Designing a minibinder against CheX

How does a small protein hold on to a surface that mixes exposed strand backbone, greasy side chains and charges of both signs? This site on the chemotaxis protein CheX, from a Gammaproteobacteria bacterium, poses that problem: polar groups that give up water need new partners, while hydrocarbon needs a close fit.

Target sequence: MDETDLKVFIEGATHFFSHMGGEQAQIGTPYLASNCNSEVKGFTGIIGVTGKRRGSVYFTAPPVLLKVLLMTLGEENSSHENMCDMVGEVANVISGNARKDFGSDFLISVPIVVVGRLDKIVVPPELRSFVVPITWKSYDASLVIALE

Starting binder, 67 residues: MEATFRLPGGLEIRVRARPAPGRPGQVRVLIENLRDHVYAFIEAIQSLEEFEELIRRLERLADAAAN

Nothing here is measured: the structures are computed, and every verdict on binding is inferred from them. Each round alters the incumbent, the best design so far, and its replacements carry forward only where stated. Residues belong to the binder unless assigned to the target or CheX.

What does A40M/I45Y/Q46V do in round 1? All lie on the binder's fourth strand: A40 touches target V122, I45 pairs backbones with target R117, and Q46 hydrogen-bonds to the backbone of target V115.

Prediction: The variant is expected to be a far weaker binder, and no reliable complex emerges. Added bulk or the loss of glutamine's amide could be responsible.

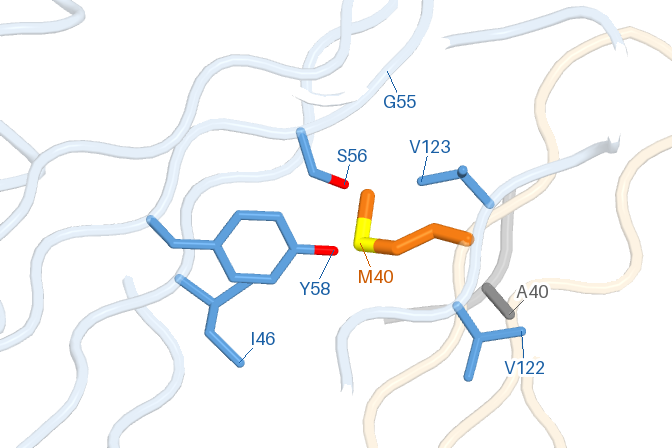
A40M, with the variant laid onto the earlier pose, near target I46, Y58 and V122 (old side chain gray, new orange, target residues blue). In every panel, a dashed line is a polar contact in that particular model; some don't hold up in repeat predictions, and the text doesn't count them.

How does I42D/I45W/L58I fare in round 2? I42 nestles among target I46, Y58 and L118, I45 pairs with the CheX strand, and helix residue L58 touches target I112.

Prediction: Predicted binding is greatly reduced, leaving the binder's placement uncertain. Burying aspartate among hydrophobic residues is a plausible cost, though it is not tested alone.

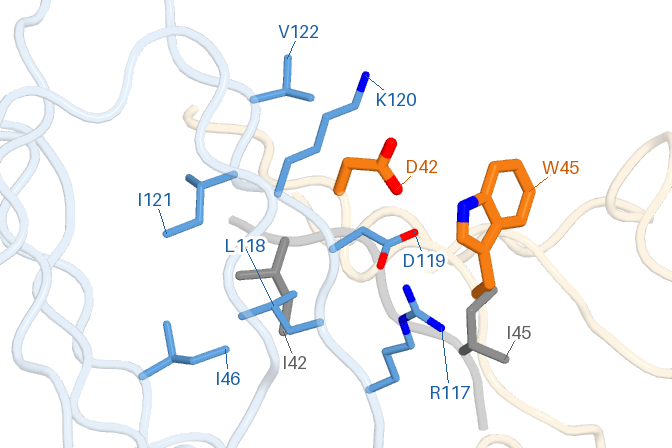
I42D and I45W near target I46, R117 and L118.

What follows from Q46V/R60Q in round 3? Q46 bonds to the target backbone, while R60, on the helix, only grazes target E81.

Prediction: The effect is strongly negative, again without a trustworthy model. Valine cannot make a side-chain hydrogen bond, and its recurrence from round 1 casts suspicion on it.

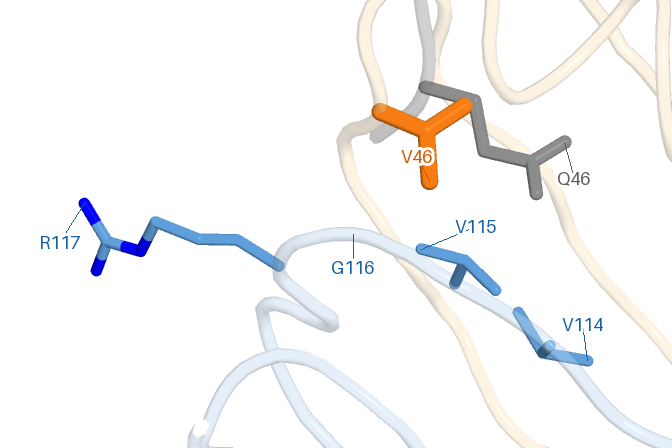
Q46V beside target V114, V115 and G116.

Round 4 tries A40W/R57M, with what result? A40 contacts target V122, and helix residue R57 forms a salt bridge with target D85.

Prediction: This pair is predicted to bind worse. W40 reaches target I46 and S56, and M57 meets target I112 and V113. These contacts apparently fail to repay the lost bridge and neighboring packing.

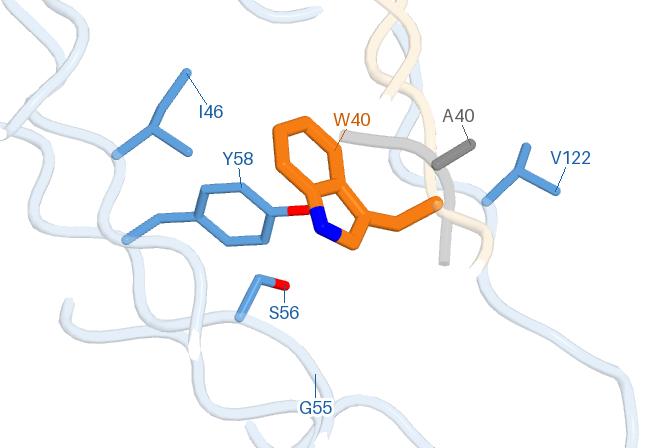
A40W among target I46, S56 and V122.

What about R23W/R28P in round 5? Loop residue R23 sits near the like charge of target R117, and R28, on the third strand, brushes target D119.

Prediction: The replacements are predicted to destabilize the complex severely, and no dependable arrangement is found. Proline lacks a backbone NH and may disrupt the binder's own sheet.

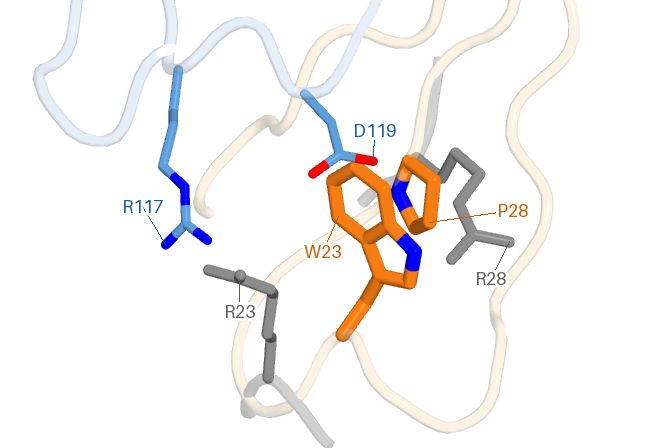
R23W and R28P with target R117 and D119.

Where does L11F/R57P/R60Y lead in round 6? L11, on the second strand, touches target S109, while R57 and R60 face target D85 and E81.

Prediction: It is predicted to bind much worse. F11 spreads across target G48, V49, T50, I108 and S109, but P57 and Y60 hold no lasting contact, and E50 loses its bridge to target K41. Proline probably distorts the helix.

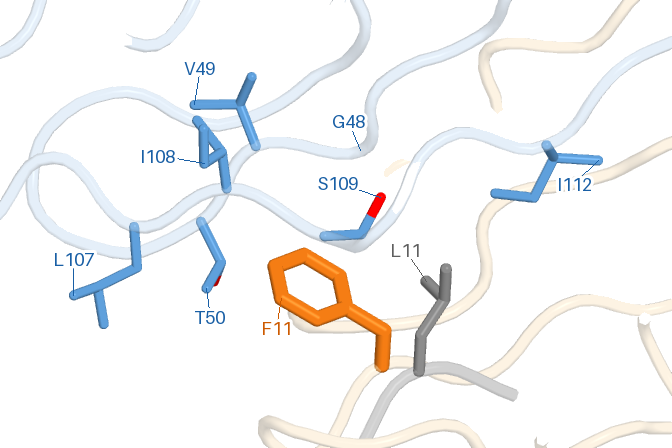
L11F near target G48, T50, I108 and S109.

What happens with A44M/R57Q/R60A in round 7? A44 lightly touches target V114, R117 and D119 from the fourth strand, and both arginines face CheX acids.

Prediction: Predicted binding is essentially unchanged. M44 lies against target V114, G116, R117 and L118, while Q57 touches target I112 and bonds to the backbone of target V113. These gains may offset the lost salt bridge.

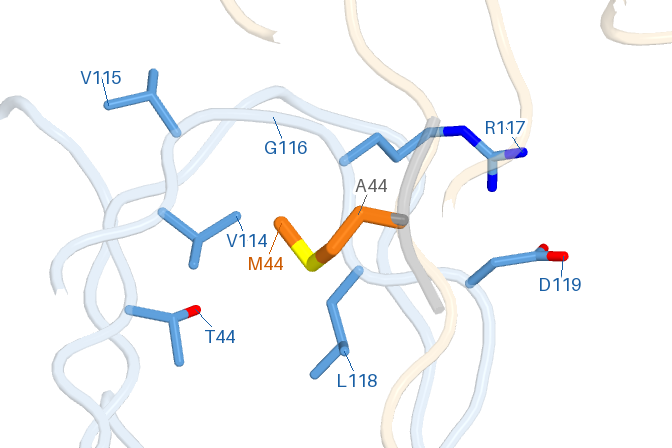
A44M near target V114, G116, R117 and L118.

How does H37P/I45T perform in round 8? Loop residue H37 has no persistent partner, and I45 holds target R117 through backbone pairing.

Prediction: The effect is positive, and this variant becomes the incumbent. T45 keeps the pairing and adds hydrogen bonds to target R117 and D119. Threonine's branched shape suits a strand and its hydroxyl suits charged neighbors, though P37, still without contacts, could help by stiffening the loop.

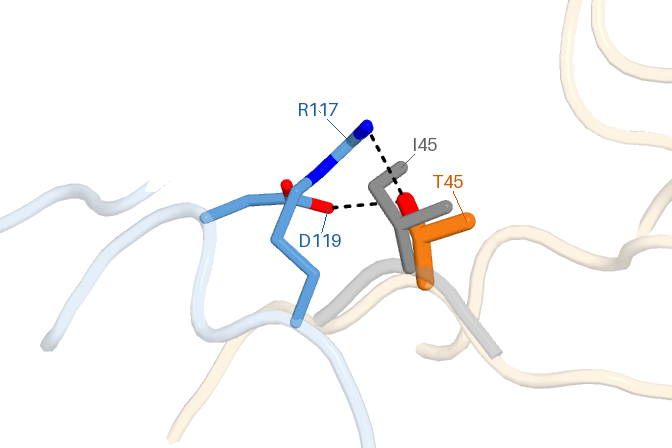
I45T beside target R117 and D119.

What comes of L7S/E43I/L61V in round 9? L7, on the first strand, covers target I112, E43 pairs backbones with target D119 and K120, and helix residue L61 touches target V110.

Prediction: A much weaker binder is expected. I43 keeps the pairing and V61 its contact, but S7 shifts to target I108 and S109. P8 also leaves target V110, and R28 loses a bridge to target D119. Reduced hydrophobic cover and the missing acid may both matter.

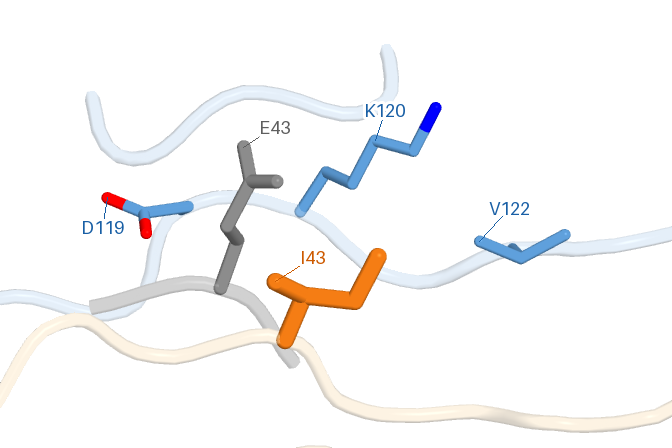
E43I near target D119, K120 and V122.

What is the effect of Y39R/F41L in round 10? On the fourth strand, Y39 lies among target R54, G55, P124 and L127 and bonds to target E148. F41 contacts target I46, G48, S56 and I112.

Prediction: Predicted binding stays about level. R39 finds no stable partner, while L41 retains backbone hydrogen bonds to target Y58 and V122. The aromatic rings seem less essential than their contacts suggest.

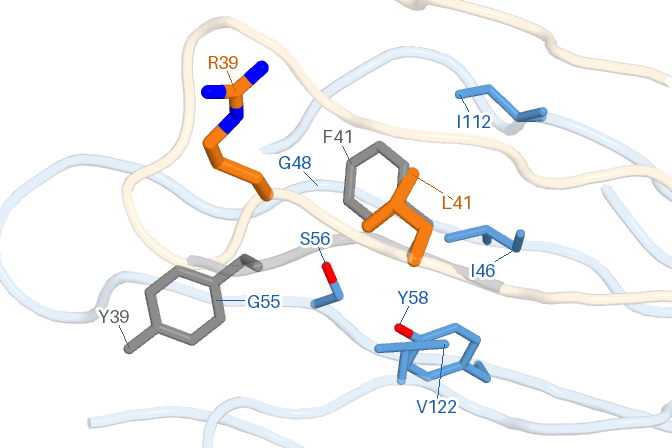
F41L and Y39R near target I46, G55, Y58 and V122.

Round 11 brings R28M/F41L/T45K; how does it compare? R28 bridges to target D119, F41 rests against target I46 and its neighbors, and T45 bonds to target R117 and D119.

Prediction: Binding is predicted to be reduced. M28 only skims target D119, and L41 still touches target I46 but loses its other packing. K45 takes over the bridge, yet sits near target R117, where repulsion may cancel the benefit.

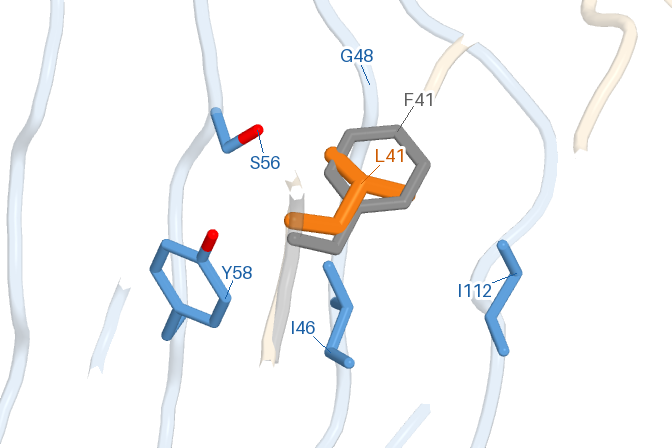
F41L among target I46, G48, Y58 and I112.

What does F41I/T45V/L61R bring in round 12? F41 and T45 lie along the paired strand, and L61 covers target V110.

Prediction: The set is predicted to destabilize the complex. I41 touches target I46 and Y58, and R61 keeps its contact and adds a bond to the backbone of target P111. V45 resembles threonine in shape but retains only the backbone pairing, suggesting that the hydroxyl is useful.

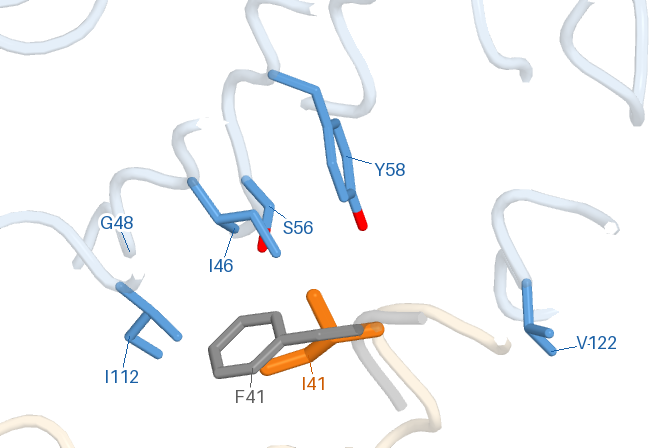
F41I near target I46, Y58 and V122.

How does G9R/V38P/Y39R turn out in round 13? Loop residue G9 has no regular partner, V38 touches target P124, and Y39 occupies the patch around target R54 and E148.

Prediction: This variant is predicted to bind better and takes over as incumbent. R9 bonds to the backbone of target I108 and lies against target S109. P38 makes no lasting contact, and R39 touches target P124. Arginine's reach from position 9 may add an anchor, though the replacements cannot be credited separately.

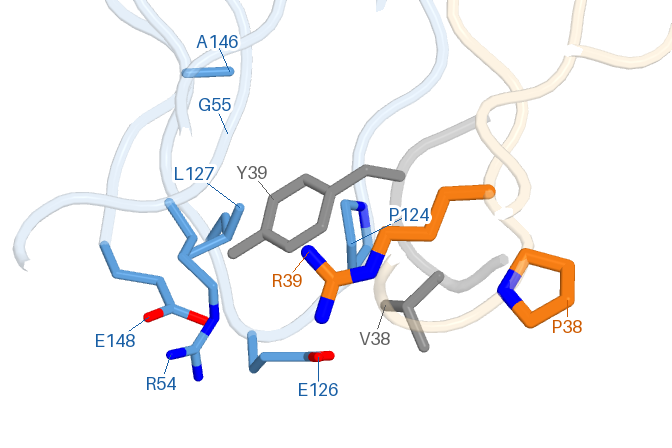
Y39R and V38P near target R54, P124, L127 and E148.

What results from E43K/R60T/L61A in round 14? E43 lies alongside target D119 and K120, R60 now bridges to target E81, and L61 touches target V110.

Prediction: The effect is sharply negative. K43 preserves the strand pairing, but T60 and A61 fall out of contact, and R28 loses its bridge. Shorter side chains probably loosen the helix's hold, and lysine may sit poorly beside target K120.

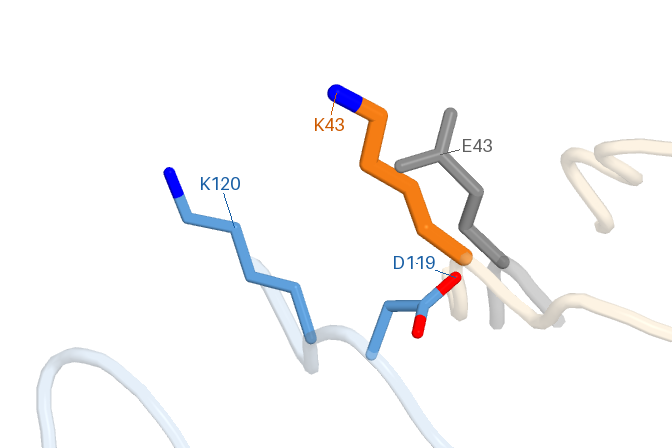
E43K beside target D119 and K120.

What does R9M/Q46W do in round 15? R9 and Q46 hydrogen-bond to the CheX backbone at I108 and V115, respectively.

Prediction: Far weaker binding is expected. M9 touches target S109 without the bond. W46 meets target V114 and G116 and bonds to the backbone of target R117 instead, while A40 and F41 lose packing. The large ring may displace the strand.

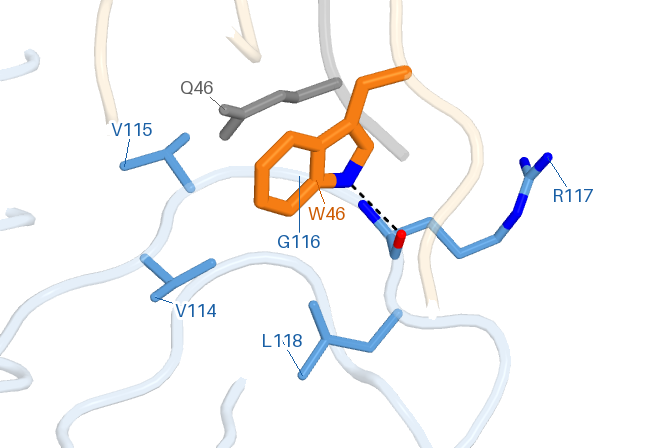
W46 of the Q46W replacement near target V114, V115, G116 and R117.

How about R9M/Q46N in round 16? The same backbone-binding residues change, with position 46 keeping an amide.

Prediction: This pair is also predicted to bind far worse. M9 merely grazes target I108, and N46 hardly reaches target V115 and G116. Asparagine seems too short for glutamine's bond, but the shared R9M could explain much of the loss in both rounds.

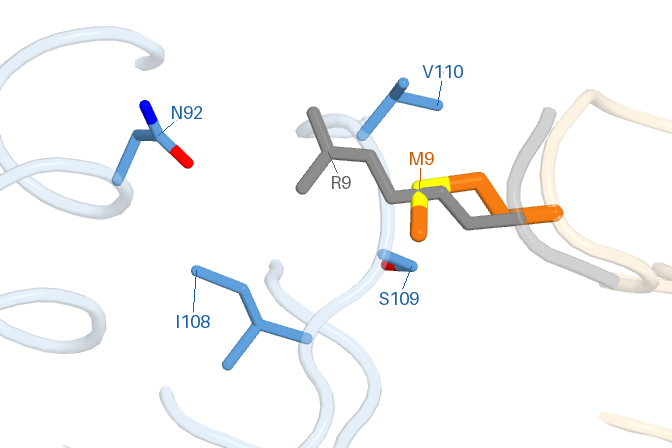
R9M near target I108, S109 and V110.

Where does L7P/R28A/F41L land in round 17? L7 and F41 both touch target I112, and R28 bridges to target D119.

Prediction: Predicted binding is about the same. P7 keeps faint contact, A28 has none that lasts, and L41 bonds through its backbone. L58 moves onto target I112 and I31 onto target V114, perhaps compensating.

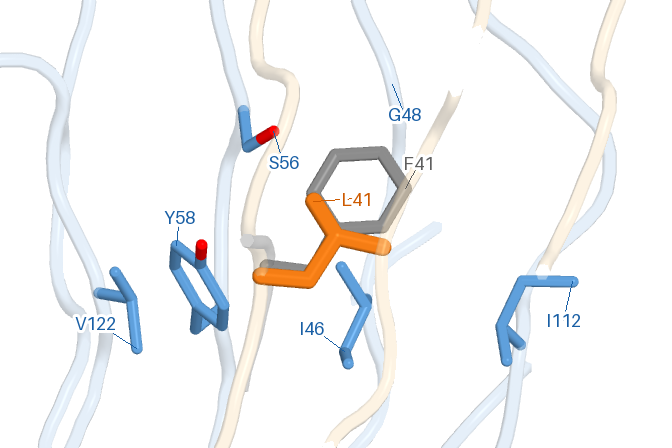
F41L near target I46, Y58, I112 and V122.

What follows from L11K/E50Q in round 18? L11 rests on target S109 and I112, while helix residue E50 bridges to target K41 and touches target V115.

Prediction: The complex is predicted to be greatly destabilized. K11 scarcely touches CheX, and Q50 keeps the packing but loses the bridge. Putting charge on a greasy patch and removing it from an ion pair could each be costly.

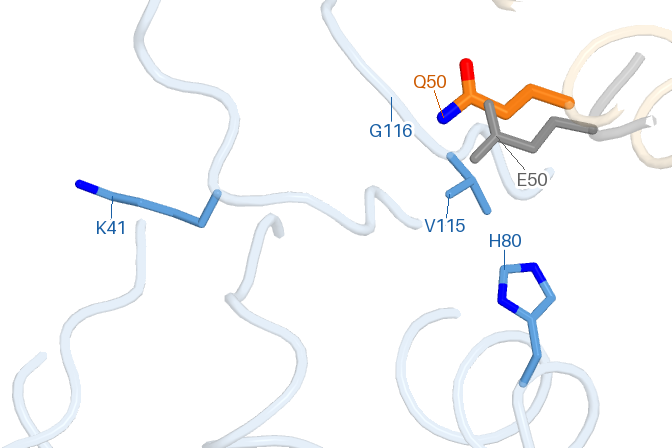
E50Q near target K41 and V115.

What does N33D/F41L yield in round 19? N33, on the third strand, has no consistent partner, and F41 contacts target I46, G48, S56 and I112.

Prediction: Predicted binding is improved, and both replacements are kept. D33 forms a salt bridge with target R54, which also gains hydrogen bonds from the backbone of R35 and P37. L41 bonds to target Y58 and V122 through its backbone. Since F41L accompanies no gain in earlier rounds, the new charge pair is the likelier cause, though it is not isolated.

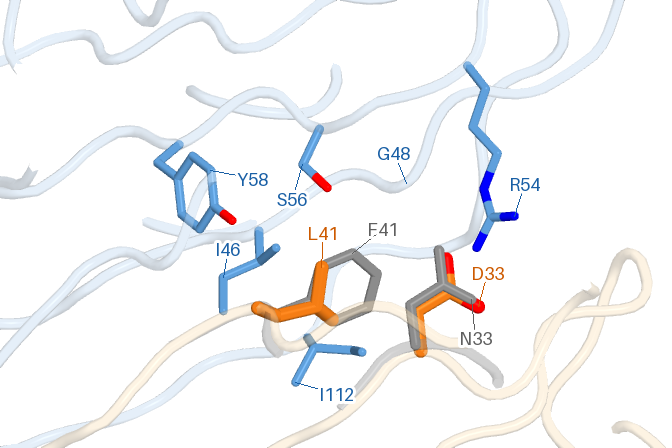
F41L and N33D near target I46, R54 and Y58.

The best design overall carries G9R/N33D/H37P/V38P/Y39R/F41L/I45T. Its modelled interface is confident, and it is predicted to bind far better than the start.

Final sequence: MEATFRLPRGLEIRVRARPAPGRPGQVRVLIEDLRDPPRALIEATQSLEEFEELIRRLERLADAAAN

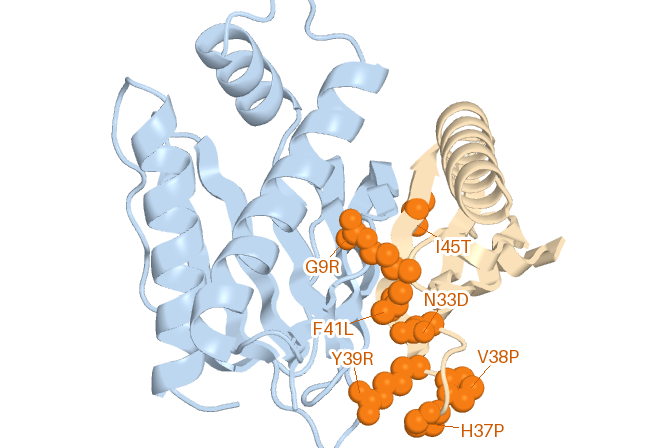
The final complex, with the target pale blue, the binder pale orange and side chains that differ from the start as orange spheres.

What, then, does CheX want? The predictions favor a strand paired through positions 41, 43 and 45 with target V122, K120, D119 and R117. Along it they favor small alanine at 40, hydrophobic isoleucine at 42, threonine's hydroxyl at 45 and glutamine at 46 to reach the backbone of target V115. Neither 39 nor 41 needs an aromatic ring.

Around that strand, they favor hydrophobic cover for target V110 and I112, notably from L11 and L61, and arginine at 9 for the nearby target backbone. They also favor matched charges: D33 with target R54, E50 with target K41, and R57 and R60 with target D85 and E81, although those helix arginines can be traded away alongside other changes.

Because replacements always come in groups, the warnings are inferences. The predictions disfavor proline at 28 or 57, charge at 11 or 42, bulk at 40, lysine at 43 or 45, and giving up glutamine at 46.